# Swapping side chains on a nanobody against a ribbon-helix-helix protein

The target is a ribbon-helix-helix domain-containing protein from Rhodospirillales: MSGHAGQVMQIRNVKINGRRTSIRLEPTLWDAIEDICRREGLGLDDLCNRVAAERPASNFTSSLRCWVVDYYRGTLAAA

The starting nanobody, numbered sequentially along its chain: DVQLQASGGGSVQAGGSLRLSCVASQNLDRFLTLGWYRQVPGSQRERVALINSLGIMYAGSVEGRFTISRDNAKNSIYLQMNNLKPEDSAVYYCRALSSRVYWGQGTQVTVSS

Structure prediction before any mutation:
């Protein structure tokens, strides 16, 4: 048996720039995004739209993952 | 590259008022959230007030006494602090969220009994 516990990727639909977009992420990343939404008082659609606007890249899921990491790094570094 | 300059701190007696200002180097519409945090020595910075396109959030300990506002023309946000208590003494930091988290240098607020 593999030592890698399989996380079933979770798909959620969000509206980005007026279009329904399916986002597939690990549950751990969805938990992080929910935490950020609580901390910032944001909805999922709002967060995703702003990330898309700030990081216009061909792979939005990658941009979102990076943004999540940068968020926590900035919070921990508290300059 | 974002710079935030906080000002308006000072010393007041309990029951007094202060108004903090924070000027951003960029248009405020670029930010996902804007707000104020505060820190006492030895503790983590705690959220005081946030403002975004959906609304405003306050920490329970300041609700009803503090008011956050923004002026897009001046690239500024403000924190009106009324009925100040000694427990409000801290360094107050302006904070902005966009591509990452940005912090201002902070301004000292000291409330004496």
């Amino acid at each position: 048996m593999s030592g890698h516990a399989g996380q079933v990727m979770q798909i959620r639909n969000v509206k980005i720039n007026g279009r329904r977009t399916s986002i597939r992420l690990e549950p751990t990343l969805w938990d992080a995004i929910e935490d950020i939404c609580r901390r910032e008082g944001l909805g999922l659609d709002d967060l995703c739209n702003r990330v898309a606007a700030e990081r216009p890249a061909s792979n939005f899921t990658s941009s979102l993952r990076c943004w999540v990491v940068d968020y926590y790094r900035g919070t921990l570094a508290a300059a | 590259d974002v710079q935030l300059q906080a000002s308006g701190g000072g010393s007041v007696q309990a029951g007094g008022s202060l108004r903090l200002s924070c000027v951003a180097s960029q248009n405020l519409d670029r930010f996902l959230t804007l707000g104020w945090y505060r820190q006492v020595p030895g503790s983590q910075r705690e959220r005081v007030a946030l403002i975004n396109s959906l609304g405003i959030m306050y920490a329970g300990s300041v609700e009803g006494r503090f008011t956050i506002s923004r002026d897009n023309a001046k690239n500024s946000i403000y924190l009106q602090m009324n009925n100040l208590k000694p427990e409000d003494s801290a360094v107050y930091y302006c904070r902005a969220l966009s591509s990452r988290v940005y912090w201002g240098q902070g301004t000292q607020v000291t409330v004496s009994s």

All structures and binding effects here are computed predictions that still await experimental testing.

## 1. T33S and N52S

Together, T33S in CDR1 and N52S in CDR2 rank better than the start, giving a new incumbent. The serines preserve the old hydrogen bonds, Ser33 to target Glu40 and Ser52 to the Glu40 and Gly41 backbone. The pose shifts, bringing binder Leu32 against target Leu47 and binder Ser53 into a hydrogen bond with target Asp46. Smaller side chains may permit this reseating, though neither swap can be credited separately.

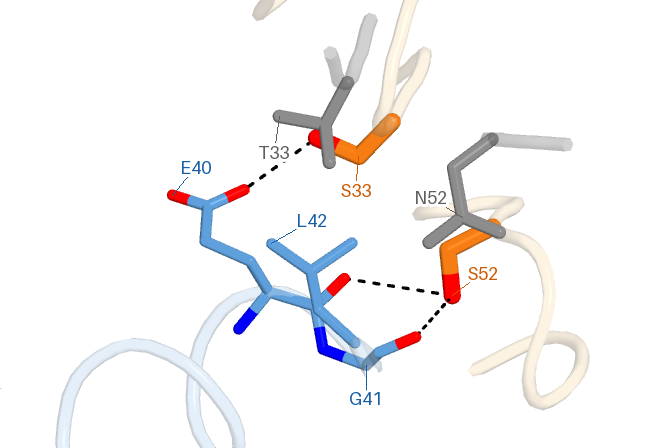
T33S and N52S, with old side chains in gray, new ones in orange, and target Glu40, Gly41 and Leu42 in blue. Dashes in these pictures mark polar contacts in a single prediction; the discussion ignores those that don't recur across predictions.

## 2. L54V and M57D

The CDR2 pair L54V and M57D is predicted to be harmful and is dropped. Val54 still touches target Gly41 but loses leucine's backbone hydrogen bond to it and the contact with Leu42. Met57 only grazed the target, and Asp57 finds no lasting partner. The pose also moves, undoing the binder's new contacts with target Leu47 and Asp46.

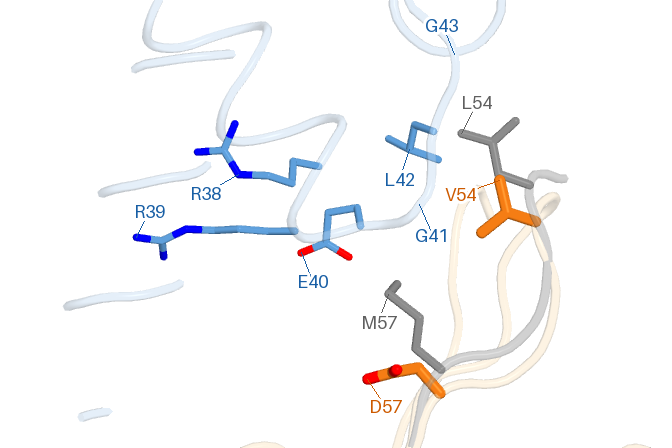
L54V and M57D beside the target's Arg38 to Gly43 stretch.

## 3. L28I

L28I in CDR1 is predicted to be harmless, ranking about level with the incumbent, which stays. Neither isomer makes lasting contact with the target, so the interface probably has little reason to distinguish them.

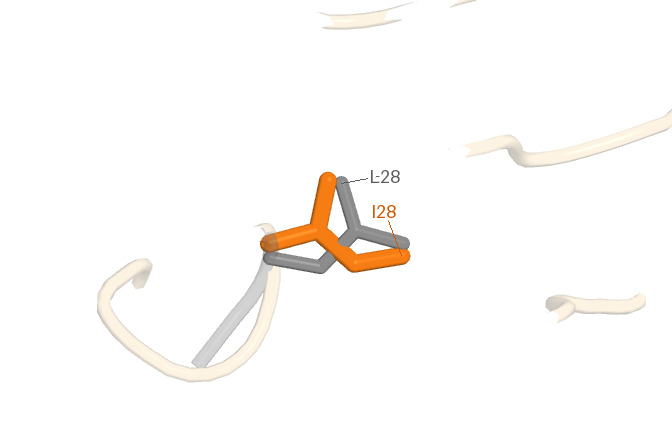
L28I, with no target residue near enough to draw.

## 4. R95N

With R95N in CDR3, the predicted effect is strongly negative, and the swap is discarded. Arg95 forms a salt bridge with target Glu40, which short, neutral asparagine cannot reproduce. The variant has no reliable docking, suggesting that this ion pair anchors the complex.

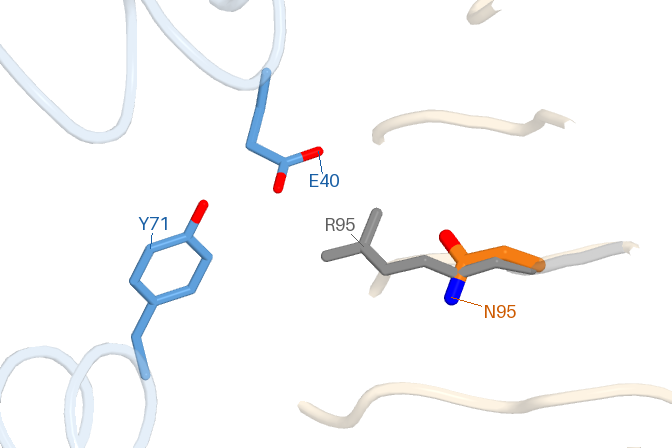
R95N laid onto the incumbent's pose, near target Glu40 and Tyr71.

## 5. S53R

S53R in CDR2 ranks better and becomes the incumbent. Serine's hydrogen bond to target Asp46 gives way to a salt bridge, with the longer side chain also resting against that aspartate. The charge pairing apparently outweighs the hydrogen bonds that binder Ser52 and Leu54 lose to the backbone of target Glu40 and Gly41, respectively.

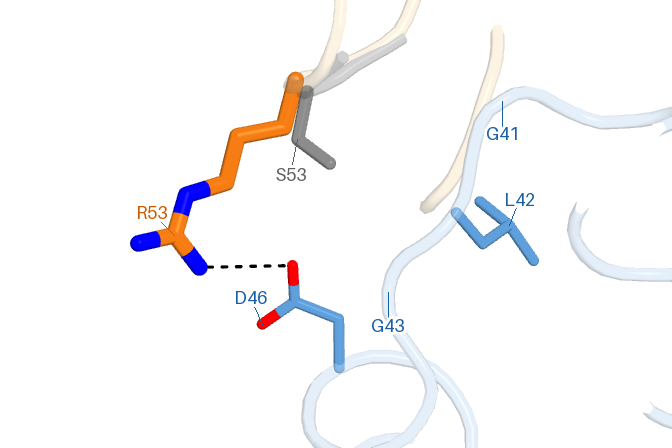
S53R with target Asp46 and nearby Gly41, Leu42 and Gly43.

## 6. L32F

L32F in CDR1 ranks far worse, so leucine stays. The ring touches the same target residues as before, Leu42, Asp46, Leu47 and Arg50, while binder Ser98 loses contact with Arg50. Crowding in this setting is possible, but the contacts do not explain so large a drop.

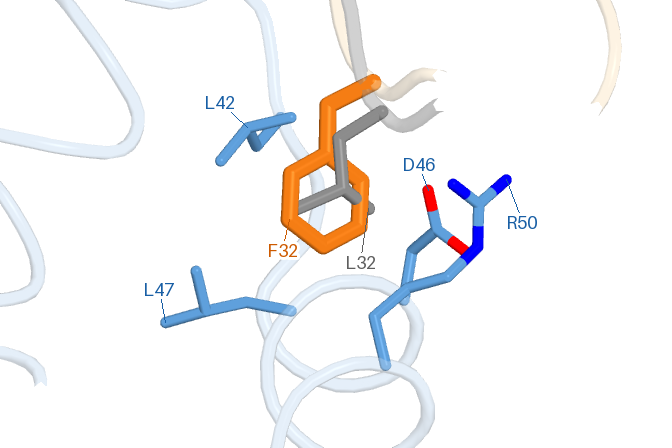
L32F among target Leu42, Asp46, Leu47 and Arg50.

## 7. M57Q

M57Q in CDR2 is predicted to be helpful and is carried forward. Where methionine merely brushes the target from Arg38 to Gly41, glutamine hydrogen-bonds to the Arg38 backbone. An amide of similar length seems better suited to this accessible main chain.

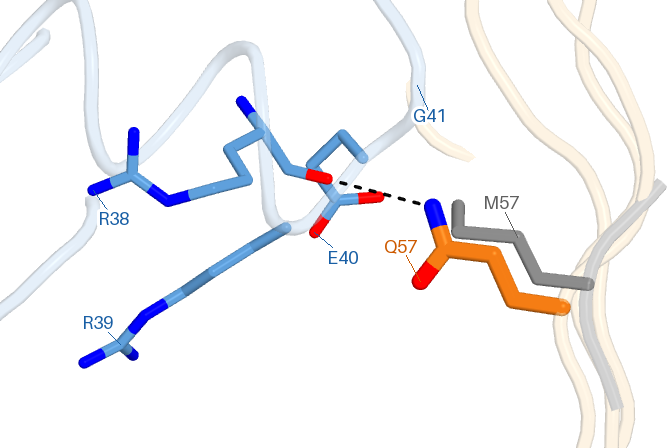
M57Q alongside target Arg38, Arg39, Glu40 and Gly41.

## 8. R95L

The predicted effect of R95L in CDR3 is strongly negative, and the incumbent stands. Leucine offers hydrophobic bulk but no charge for target Glu40, and again no dependable pose emerges. With a polar and a nonpolar replacement both faring badly, arginine's charge and reach look like the important features.

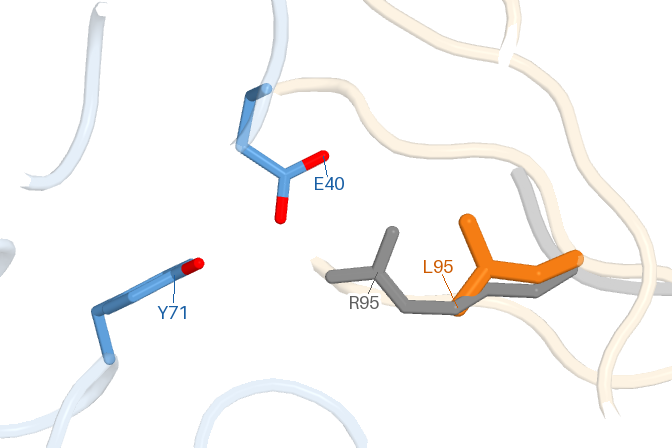
R95L superimposed on the incumbent's pose, with target Glu40 and Tyr71.

## 9. L32Y

L32Y in CDR1 is predicted to be very harmful and is set aside. The nanobody docks differently, with Tyr32 against target Arg39 instead of leucine's site among Leu42, Asp46, Leu47 and Arg50. A hydroxyl-bearing ring may be hard to accommodate in that partly hydrophobic site.

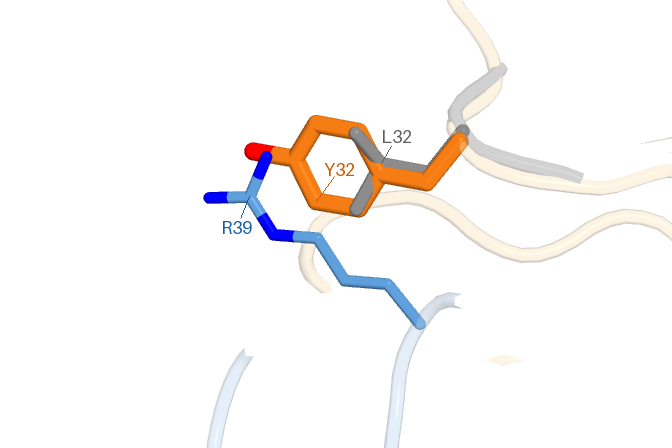
L32Y near target Arg39, with the old binder laid onto the new pose.

## 10. R53S

Reverting CDR2 with R53S ranks worse, so arginine remains. The salt bridge to target Asp46 becomes an ordinary hydrogen bond again. As the pose shifts, binder Leu32 leaves target Asp46 and Leu47, and binder Gln57 releases the target's Arg38 backbone. Both directions of this swap thus favor arginine.

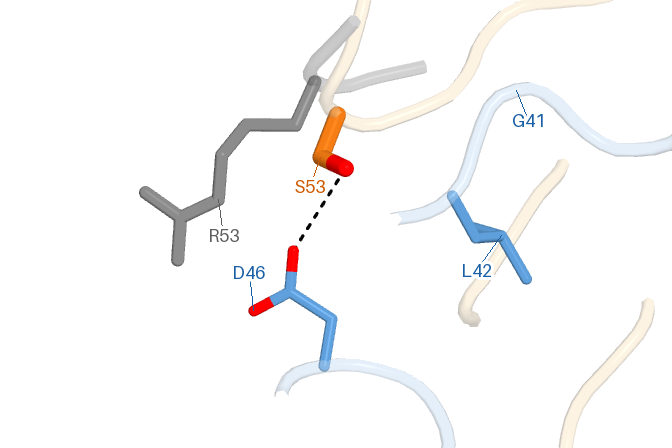
R53S beside target Asp46, Gly41 and Leu42.

## 11. Q57D, R100S and V101F

Combining Q57D in CDR2 with R100S and V101F in CDR3 ranks far worse, and none is kept. Asp57 loses the hydrogen bond to target Arg38, and Ser100 loses arginine's faint contact with Leu76 and Ala79. Phe101 lies against target Tyr71, Gly74 and Thr75, whereas valine touched Leu76. In the shifted pose, binder Ser99 also loses its backbone hydrogen bond to target Trp67. The blame cannot be pinned on one swap.

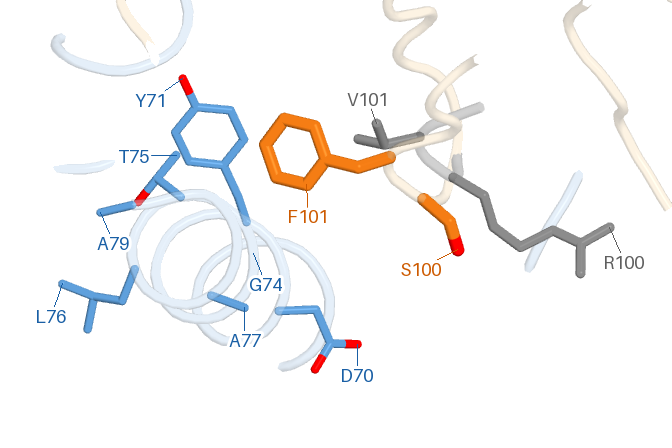
R100S and V101F facing target residues including Tyr71, Gly74, Thr75, Leu76 and Ala79.

## 12. S99G

For S99G in CDR3, the predicted effect is negative, leaving the incumbent in place. Glycine keeps the backbone hydrogen bonds to target Glu54 and Trp67, but loses serine's side-chain hydrogen bond to Glu54 and its packing against Glu54 and Arg55. Even this small side chain appears to contribute.

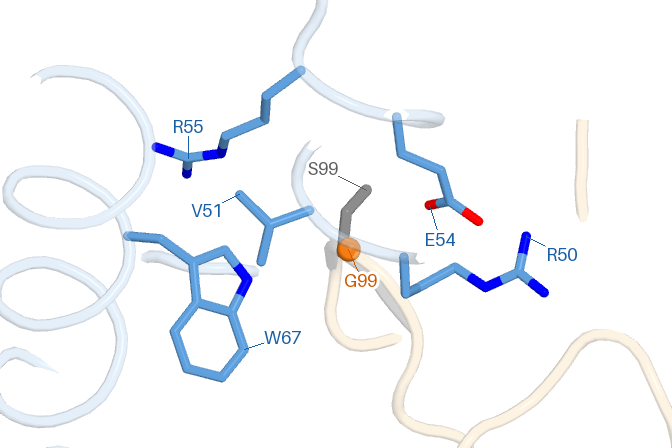
S99G near target Glu54, Arg55 and Trp67.

## 13. R100S

On its own, R100S in CDR3 ranks worse and is not adopted. Arginine skims target Leu76 and Ala79, and serine just as lightly skims Trp67 and Asp70, which explains little. The cost may be indirect: binder Gln57 loses its hydrogen bond to target Arg38, and binder Ser98 parts from target Arg50 and Glu54.

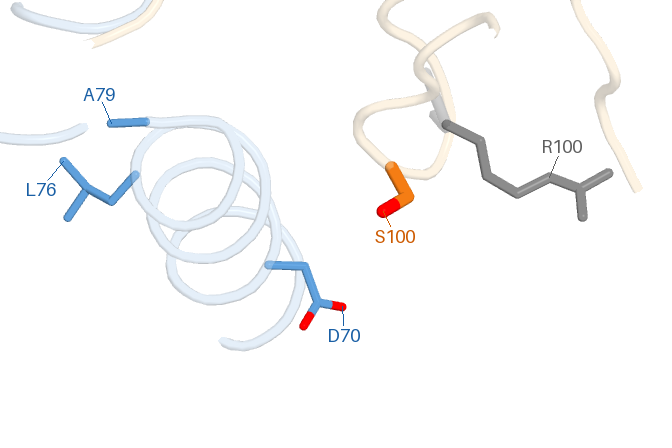
R100S with target Asp70, Leu76 and Ala79.

## 14. R53I, L54A and R95L

R53I and L54A in CDR2, joined by R95L in CDR3, are predicted to be very harmful and are rejected. They remove the arginines paired with target Asp46 and Glu40 and shorten the side chain covering Gly41 and Leu42. No trustworthy pose results, but R95L alone already does that, so little is learned about the other swaps.

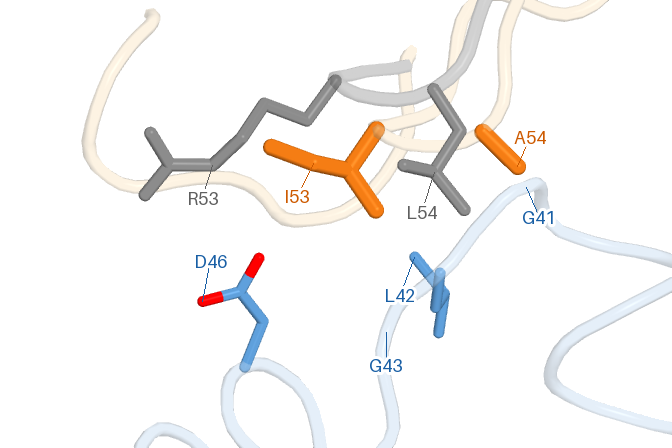
R53I and L54A placed on the incumbent's pose, by target Gly41, Leu42 and Asp46.

## 15. L28I, L32F and S98G

L28I and L32F in CDR1, with S98G in CDR3, rank better, and all enter the incumbent. Ile28 stays off the interface. Phe32 retains target Leu42, Leu47 and Arg50, leaves Asp46, and now reaches Val51, Glu54 and Trp67. Gly98 trades serine's contacts with target Arg50 and Glu54 for a backbone hydrogen bond to Trp67. Binder Gln57 loses its bond to target Arg38, and binder Arg53 comes near the like-charged target Arg50.

L32F alone ranked far worse in variant 6, so context matters. Removing the Ser98 side chain plausibly makes room for the ring, although S98G is never tested alone.

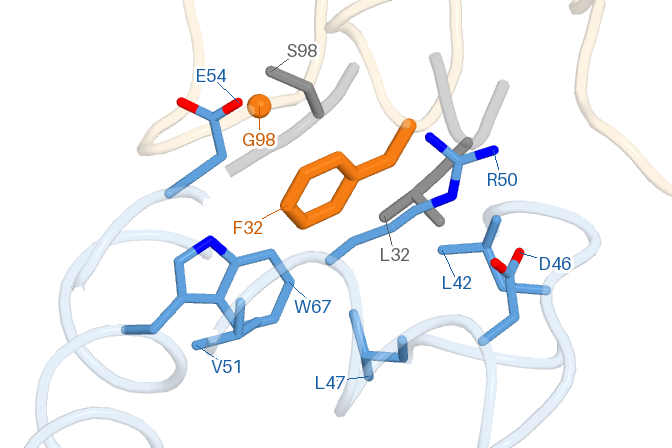
L32F and S98G amid target Leu42, Leu47, Arg50, Val51, Glu54 and Trp67.

## 16. F32S and S33K

The CDR1 swaps F32S and S33K rank far worse and are left behind. They remove the ring nestled between target Leu42 and Trp67 and replace the small hydrogen-bond partner of Glu40 with a long lysine. The variant cannot be placed with confidence. Lost packing, crowding near Glu40, or both could be responsible.

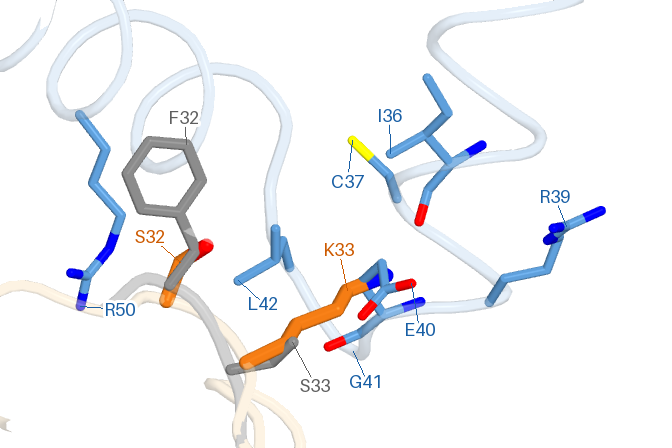
F32S and S33K overlaid on the incumbent's pose, near target Glu40, Leu42 and Arg50.

## The final design and what the target favors

Variant 15 is the best overall, ranking far better than the start with a confidently predicted interface. It carries L28I, L32F, T33S, N52S, S53R, M57Q and S98G: DVQLQASGGGSVQAGGSLRLSCVASQNIDRFFSLGWYRQVPGSQRERVALISRLGIQYAGSVEGRFTISRDNAKNSIYLQMNNLKPEDSAVYYCRALGSRVYWGQGTQVTVSS

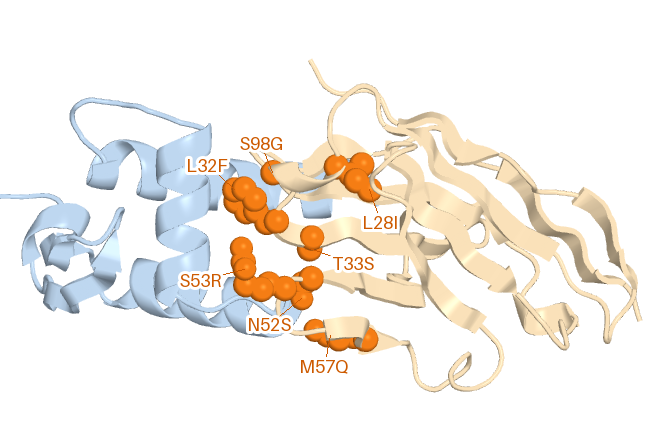
The final complex, with the target pale blue, the binder pale orange and side chains changed from the start as orange spheres.

The predictions favor arginines facing the target's acidic residues, above all binder Arg95 at Glu40, and also Arg53 at Asp46. Binder Arg30 pairs with target Glu54 as well, though it is never varied. Small polar side chains at binder positions 33 and 52 suit the target's Glu40 and Gly41.

Binder position 32 is best filled by a hydrophobic side chain against target Leu42 and Leu47: leucine when 98 is serine, or phenylalanine alongside Gly98. Elsewhere in the binder, Ser99 and Arg100 are each preferred to the smaller replacement tried. Glutamine outranks methionine at 57, although its hydrogen bond is absent from the final model. Binder Leu97, Val101 and Trp103 cover the target helix from Trp67 to Ala78.

The predictions argue against neutralizing Arg95 or Arg53, putting tyrosine at 32, or introducing phenylalanine there with no accompanying change. Aspartate at 57 and lysine at 33 appear only in poorly ranked combinations, so they are suspect but untested alone.